Side-chain substitutions in a nanobody against a phage tail assembly chaperone

The target is a tail assembly chaperone, or possibly one domain of it, from an unclassified Caudoviricetes phage. The site combines helices, a strand and nearby loops, and offers both nonpolar and acidic side chains.

Target sequence: MTMNKTTGQFETADGTVHEGIRIMLQDKLQLERTARIKKWDVQESPFTTTAFLVWHAAKREKITELSFEEFSDQIIDATMDTEGDDSDLAQS

Starting nanobody sequence: EVQLQASGGGLVQPGGSLRLSCAASGITLSLYAMSWYRQAPGKQREVVATIGGSGRTKYQDSVEGRFTISRDMAKNTVYLQMNSLKPEDTAVYFCNAQDIIFKGTEYWGQGTQVTVSS

A model of the two together, with the target as the first chain:
């Protein structure tokens, strides 16, 4: 009976993988503000959207100290997944 | 407009195989958790398999090892390869898309019938 969680992960150039980064409401709110200011479309910019959310959450958790631009230049990839206790029970 | 078009069902004998397809439009698969659900007559609809934004997969215990969920990003299509089919797999199969970022946004495809009988 828990809410679905959005988690992120990224891989650095040296092959290190950082997993289990929780994407929180505050990260999503900042995405909305930044997308409005930058005039990007969240759905049509999936790489930017994903990189921003993962970066903002990673910075908030002190996993990275890089700026968004530095992060984007230095990582191999970033991805997100939905995870939760209720995934098998998401019926009806 | 978001549309999920499921196809590929049919009648097969026990031990047979089918491949289901879910062609998506109006969404980008990397931003959605894509799932196959099934519902037999008189039963609750249940999740069978899920593929996340990263491509990671999860399976219901009863199908693990027999079913494989996959996707083709270029065709914006999700697949369910069903092998070693059993009569218990008989159901209408539905594809589902859940927004990874904005919870509460969910889309359902129309079902495709899978019947496993001797």
């Amino acid at each position: 009976m828990t809410m679905n969680k959005t988690t992120g992960q990224f891989e650095t150039a040296d092959g290190t993988v950082h997993e289990g980064i929780r994407i929180m409401l505050q990260d999503k709110l900042q995405l909305e503000r930044t997308a409005r200011i930058k005039k990007w479309d969240v759905q049509e910019s999936p790489f930017t959207t994903t990189a921003f959310l993962v970066w903002h959450a990673a910075k908030r958790e002190k996993i990275t100290e890089l700026s968004f631009e530095e992060f984007s230049d230095q990582i191999i990839d970033a991805t997100m997944d939905t995870e939760g206790d209720d995934s098998d029970l998401a019926q009806s | 407009e978001v549309q999920l078009q499921a196809s590929g069902g049919g009648l097969v004998q026990p031990g047979g195989s089918l491949r289901l397809s879910c062609a998506a439009s109006g969404i980008t698969l990397s931003l959605y958790a894509m799932s196959w659900y099934r519902q037999a007559p008189g039963k609750q609809r249940e999740v069978v398999a899920t593929i996340g934004g990263s491509g990671r997969t999860k399976y219901q215990d009863s199908v693990e090892g027999r079913f494989t969920i996959s996707r083709d990003m270029a065709k914006n299509t999700v697949y369910l390869q069903m092998n070693s089919l059993k009569p218990e797999d008989t159901a209408v199969y539905f594809c589902n898309a859940q927004d990874i970022i904005f919870k509460g946004t969910e889309y359902w495809g129309q079902g495709t019938q899978v019947t496993v009988s001797s």

Residues are numbered sequentially along each chain, not by an antibody scheme. At the start, the binder's CDR1 loop lies against target Gln43 and Pro46, CDR2 meets the strand from Thr79 to Asp81, and CDR3 reaches target Thr6, Lys28, Leu53 and Met80. Every structure and outcome here is a prediction, and no binding measurements are involved. Each step makes substitutions in the parent, the best design up to that point.

Step 1. Binder Ser54 to Glu and Asp99 to Tyr together rank far worse, and both are dropped. The variant cannot be placed reliably on the target. In the parent, Ser54 rests against target Thr79 and hydrogen bonds to Asp81 and the Met80 backbone, whereas Asp99 only grazes target Gln43. Glutamate probably brings unwelcome negative charge close to Asp81, though the tyrosine may also be responsible.

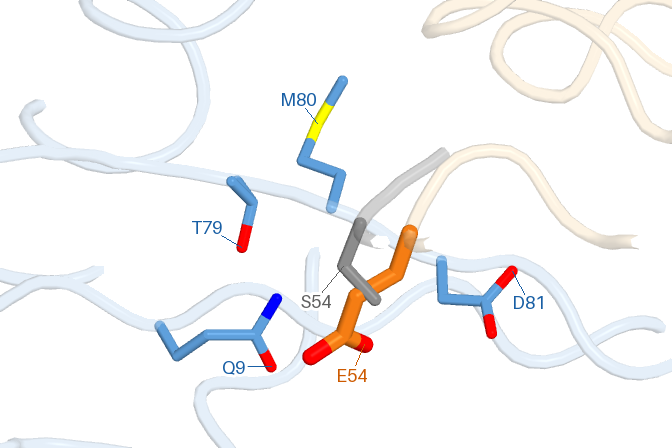
Binder Ser54 to Glu beside target Thr79, Met80 and Asp81, with the old side chain gray, the new one orange and target residues blue. Throughout, dashed lines are the polar contacts of just the one model drawn; the text goes by what most predictions agree on, which may be fewer bonds.

Step 2. With binder Tyr32 to Phe and Lys103 to Gln, the design ranks better and becomes the parent. Position 32 brushes target Gln43 with either ring. Lys103 has no lasting contact, but Gln103 lies against target Asn4 and hydrogen bonds to its backbone and to Thr6. An amide can both donate and accept hydrogen bonds, which suits this polar patch, although this step cannot separate the two substitutions.

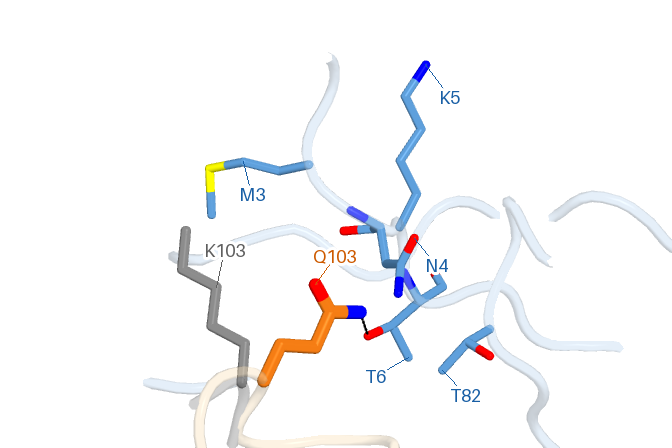
Binder Lys103 to Gln near target Asn4, Lys5 and Thr6.

Step 3. Changing binder Leu31 to Phe and Ile101 to Glu ranks far worse, so the parent stays. No dependable pose emerges. Leu31 normally sits against target Gln43 and Pro46, while Ile101 nestles among target Lys28, Leu53 and Met80. Despite the nearby lysine, that environment is largely nonpolar and probably a costly place for a carboxylate. The larger ring at 31 could also crowd the interface.

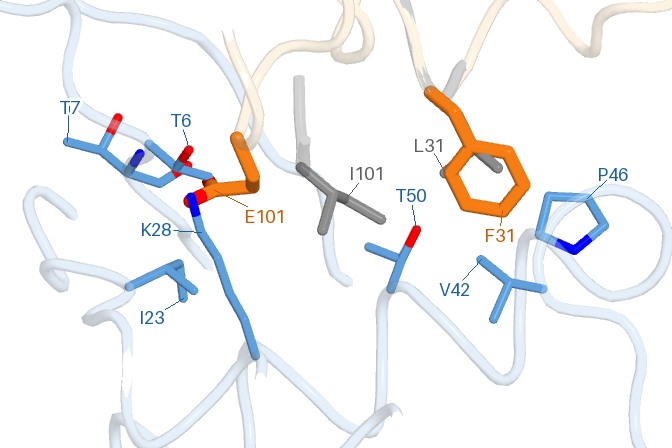
Binder Ile101 to Glu and Leu31 to Phe, overlaid on the parent's pose, with target Lys28, Val42, Pro46 and Thr50.

Step 4. Binder Ser54 to Gly, paired with Tyr59 to Pro, ranks far worse and is discarded. The variant's position on the target is uncertain. Glycine lacks the hydroxyl that Ser54 offers target Asp81. Tyr59 hardly reaches target Leu89, but proline removes a backbone NH and may distort the nanobody's own strand. Either could explain the loss.

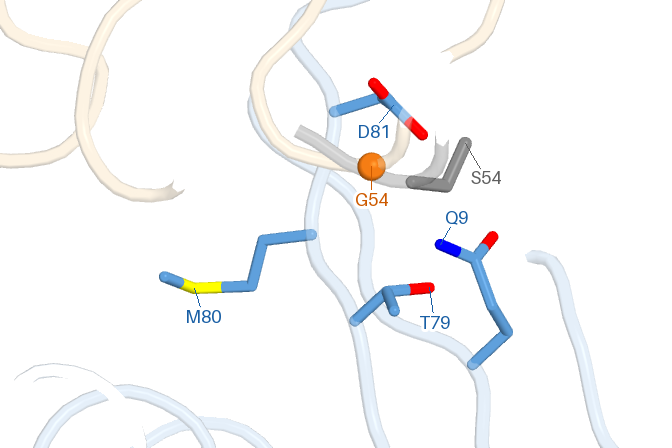
Binder Ser54 to Gly beside target Thr79, Met80 and Asp81.

Step 5. Binder Gly53 to Val ranks far worse on its own, and glycine is kept. In the parent, the Gly53 backbone hydrogen bonds to target Asp81; with valine, there is no trustworthy pose. The loop probably approaches the target strand too closely for a branched side chain, or needs a backbone shape that glycine adopts most easily.

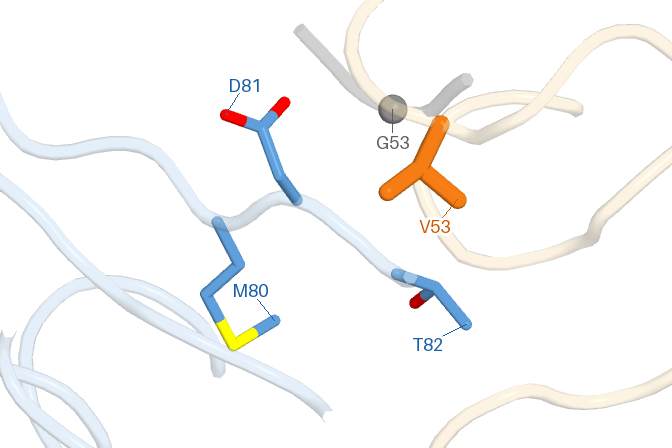
Binder Gly53 to Val beside target Met80, Asp81 and Thr82.

Step 6. Binder Tyr59 to Asn ranks about the same and is not adopted. The tyrosine's glancing contact with target Leu89 gives way to no persistent contact at all. The ring seems to contribute little in this parent, so its removal is unlikely to explain step 4 by itself.

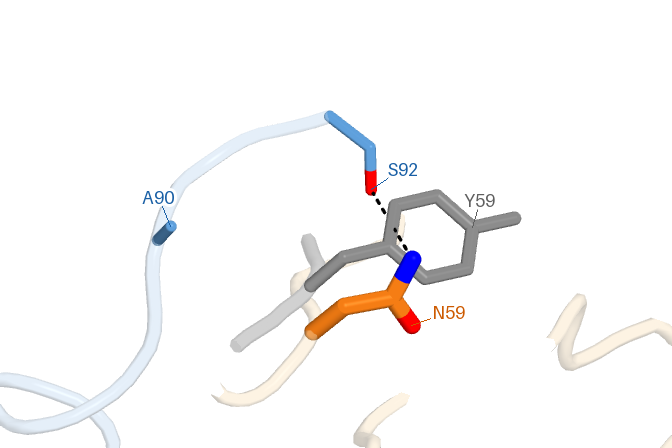
Binder Tyr59 to Asn near target Ala90 and Ser92.

Step 7. Binder Gly52 to Gln ranks better and is carried forward. Glycine scarcely meets target Asp81, whereas glutamine lies along it and hydrogen bonds to the target's Thr82 backbone and Asp86. The backbone bond between binder Ser54 and target Met80 is lost, apparently an affordable price. A long, neutral hydrogen-bond donor suits this acidic stretch. Notice that adjacent glycines can differ: position 52 accepts a sizeable side chain, although 53 does not take valine.

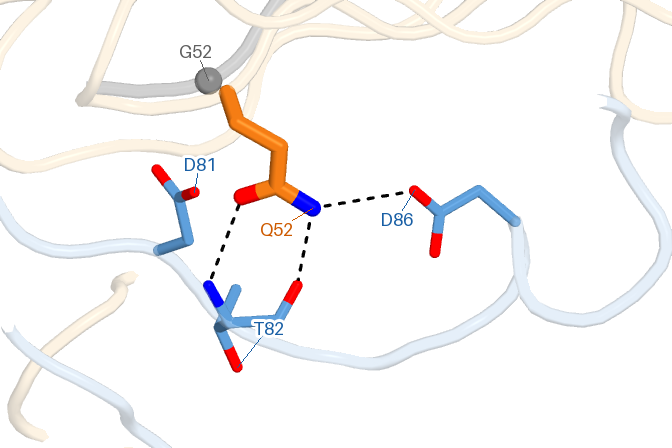
Binder Gly52 to Gln with target Asp81, Thr82 and Asp86.

Step 8. The combination of binder Ser54 to Asn and Phe102 to Tyr ranks far worse, leaving the parent in place. Asn54 still meets target Thr79 and hydrogen bonds to Asp81, but the backbones of binder 53 and 54 no longer bond to that aspartate. Tyr102 hydrogen bonds to target Glu32, which phenylalanine only skims. Binder Val47 also gains contact with target Asp85, and Gln103 bonds to target Lys28. These additions do not compensate, perhaps because CDR2 fits less well, though neither substitution is tested alone.

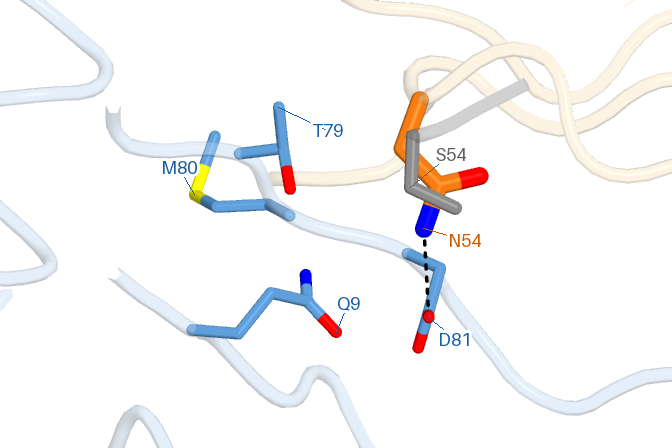
Binder Ser54 to Asn beside target Thr79, Met80 and Asp81.

Step 9. Binder Ser30 to Ile leaves the ranking essentially unchanged and is set aside. Serine lightly touches target Pro46, while isoleucine covers both Pro46 and Phe47. A nonpolar side chain is a natural match for these rings, yet the extra contact alone brings no clear gain.

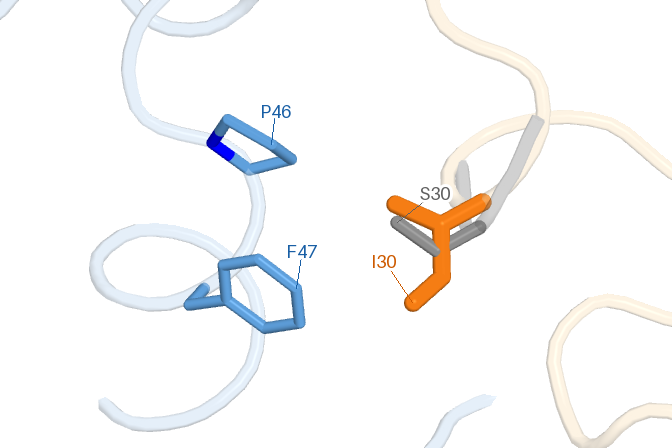
Binder Ser30 to Ile with target Pro46 and Phe47.

Step 10. Binder Ser30 to Ile, now with Phe102 to Lys, ranks better, and both enter the parent. Ile30 again covers target Pro46 and Phe47. Lys102 has no regular partner, where phenylalanine grazes target Glu32 and Val42, and binder Gly53 loses its backbone bond to target Asp81. Comparison with step 9 points to the lysine, alone or in concert with Ile30. The contacts do not explain why; possibly a positive charge suits this acidic target better than a poorly buried ring.

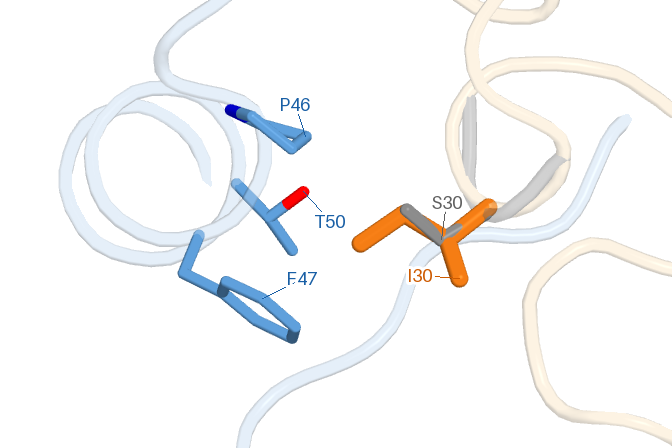
Binder Ser30 to Ile with target Pro46, Phe47 and Thr50.

Step 11. Binder Gln98 to Leu ranks level with the parent and is not retained. Glutamine sits at the edge of target Asn4, Thr82 and Gly84, while leucine settles against Thr82. A salt bridge also appears between binder Lys58 and target Asp86. Neither contact yields a net benefit, suggesting that position 98 is fairly permissive.

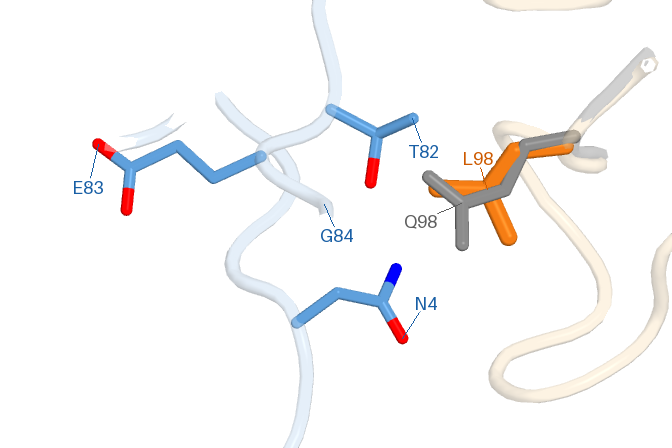
Binder Gln98 to Leu near target Asn4, Thr82 and Gly84.

Step 12. Binder Ile30 to Val and Gly53 to Ser rank far worse as a pair, and neither is kept. The shorter valine holds target Pro46 but loses Phe47. Ser53 adds a hydrogen bond to the target's Met80 backbone, and binder Leu31 gains contact with target Val42. However, binder Ser54 loses its backbone bond to target Asp81, and Ile101 slips away from target Lys28 and Met80. Given step 5, a side chain at 53 is the likelier culprit, although valine may contribute.

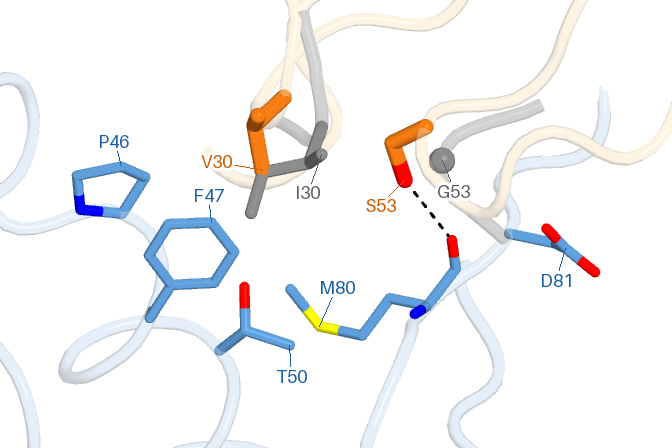
Binder Ile30 to Val and Gly53 to Ser with target Pro46, Phe47, Met80 and Asp81.

Step 13. Binder Thr28 to Ser with Ile100 to Leu ranks about the same, so the parent stands. Ser28 stays against target Pro46 and bonds to Gln43 through its own backbone, whereas threonine bonds to the Gln43 backbone. Leu100 preserves isoleucine's backbone bond to target Thr6 and its contact with Met80, Asp81 and Thr82. The pose shifts: binder Leu31, Gln52 and Gly53 gain contacts with target Thr49, Thr82 and Met80 respectively, while binder Ile101 loses Met80. These conservative changes seem to balance out.

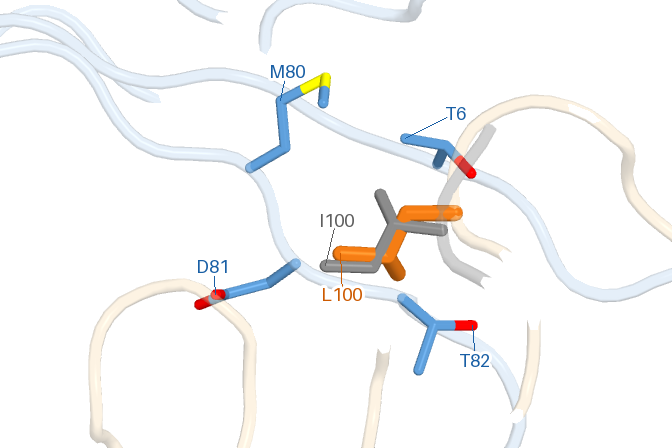
Binder Ile100 to Leu with target Thr6, Met80, Asp81 and Thr82.

Step 14. Replacing binder Tyr59 with Gly and Asp99 with Gly ranks worse, and both are dropped. In this parent, unlike that of step 6, Tyr59 rests on target Ser92 and makes a backbone bond with Ala90. Glycine keeps the bond but loses the Ser92 contact. Position 99 remains marginal to target Thr82. The lost packing or added backbone flexibility from either glycine could account for the decline.

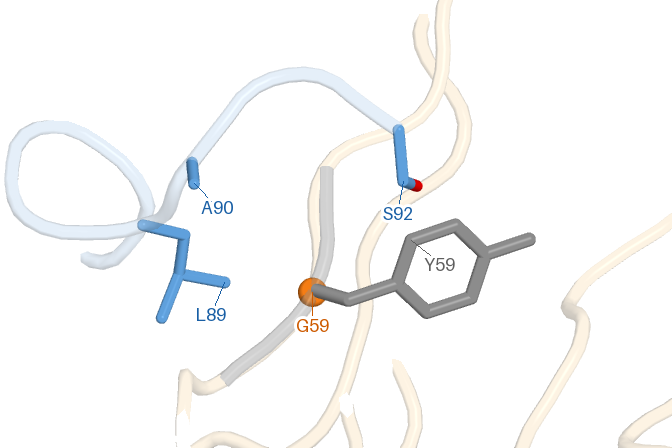
Binder Tyr59 to Gly near target Leu89, Ala90 and Ser92.

Step 15. Binder Phe32 to Tyr plus Gln98 to Leu makes no real difference to the ranking and is not taken up. Either ring only brushes target Gln43, and Leu98 again moves against target Thr82. Since Leu98 alone is neutral, the hydroxyl at 32 appears unimportant. That suggests Gln103 supplies the gain in step 2, although the parents differ.

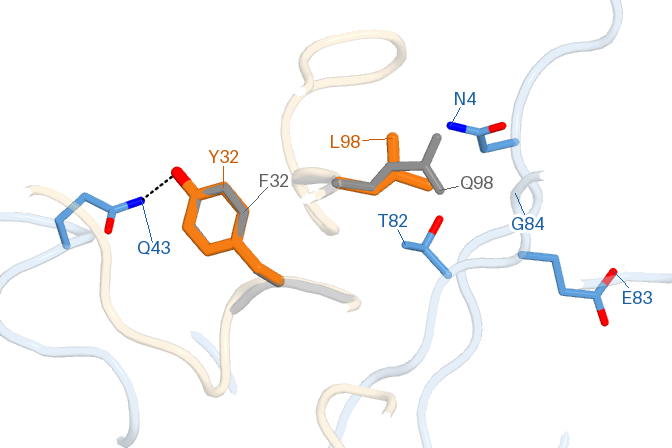
Binder Phe32 to Tyr and Gln98 to Leu near target Asn4, Gln43 and Thr82.

Step 16. Binder Leu31 to Tyr ranks far worse, so leucine stays. Tyrosine keeps target Pro46, gives up Gln43, lies against Thr49, and hydrogen bonds to Thr49 and the Val42 backbone. Binder Arg56 gains a salt bridge with target Glu19, but binder Thr28 loses its bond to the target's Gln43 backbone. The ring may be too bulky for CDR1 to seat properly, which would also fit the phenylalanine variant of step 3.

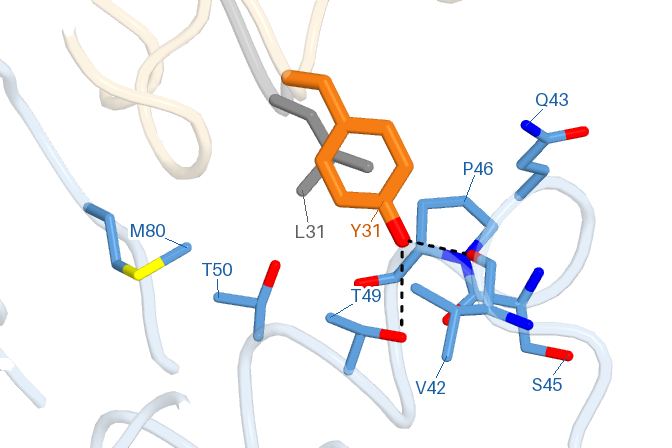
Binder Leu31 to Tyr among target Val42, Gln43, Pro46 and Thr49.

Step 17. With binder Gln98 to Leu and Ile100 to Leu, the design ranks on a par with the parent, which is retained. Leu98 only skims target Asn4 and Thr82 this time. Leu100 reproduces isoleucine's contacts with target Thr6, Met80, Asp81 and Thr82, and binder Gly53 gains backbone bonds to target Met80 and Asp81. As in step 13, either aliphatic side chain seems to serve at 100.

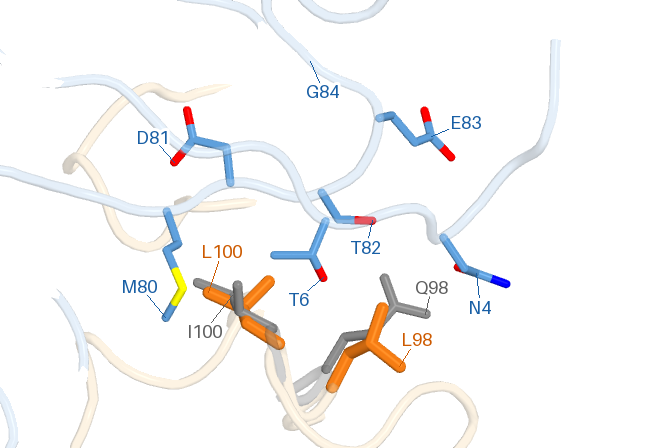
Binder Gln98 to Leu and Ile100 to Leu with target Thr6, Met80, Asp81 and Thr82.

The best design overall is that of step 10, carrying Ser30 to Ile, Tyr32 to Phe, Gly52 to Gln, Phe102 to Lys and Lys103 to Gln. It ranks far better than the start, and its predicted interface is of moderate confidence.

Final nanobody sequence: EVQLQASGGGLVQPGGSLRLSCAASGITLILFAMSWYRQAPGKQREVVATIQGSGRTKYQDSVEGRFTISRDMAKNTVYLQMNSLKPEDTAVYFCNAQDIIKQGTEYWGQGTQVTVSS

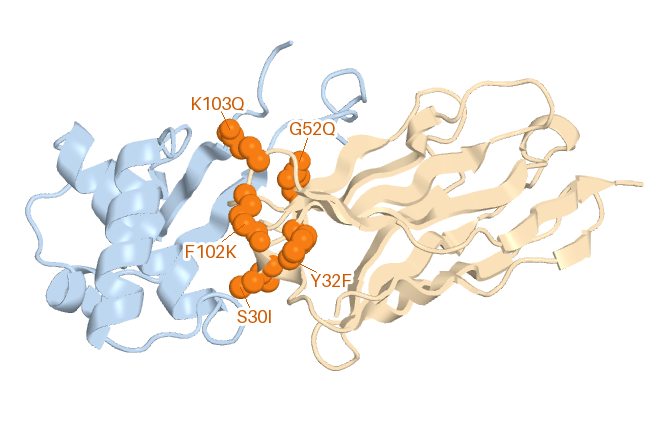
The whole final complex, with the target pale blue, the binder pale orange and side chains that differ from the start as orange spheres.

The predictions favor a binder that fits closely along the target's Thr79 to Thr82 strand and offers its acidic residues hydrogen-bond donors. Binder Gln52 reaches target Asp81, Thr82 and Asp86, Gly53 leaves room, Ser54 bonds to Asp81, and Arg56 forms a salt bridge with it. Binder Tyr37, Val47, Thr50 and Thr57 to Tyr59 hold the target's tail from Asp85 to Ser92, though most of these go untested.

Elsewhere, the predictions favor aliphatic side chains: binder Ile30 and Leu31 around target Pro46, isoleucine or leucine at 100 against the strand, and Ile101 among target Lys28, Leu53 and Met80. They also favor a neutral amide at binder 103 beside target Asn4 and, in the company of Ile30, lysine at 102. Binder positions 32 and 98 tolerate the alternatives tried.

The clearest things to avoid are valine at binder 53 and tyrosine at 31. Serine at 53, phenylalanine at 31, glutamate at 101, replacements for Ser54, and proline or glycine at 59 also look risky, though each appears only alongside another substitution. On this target, the predictions reward added contacts only when the loops already in place keep their overall fit.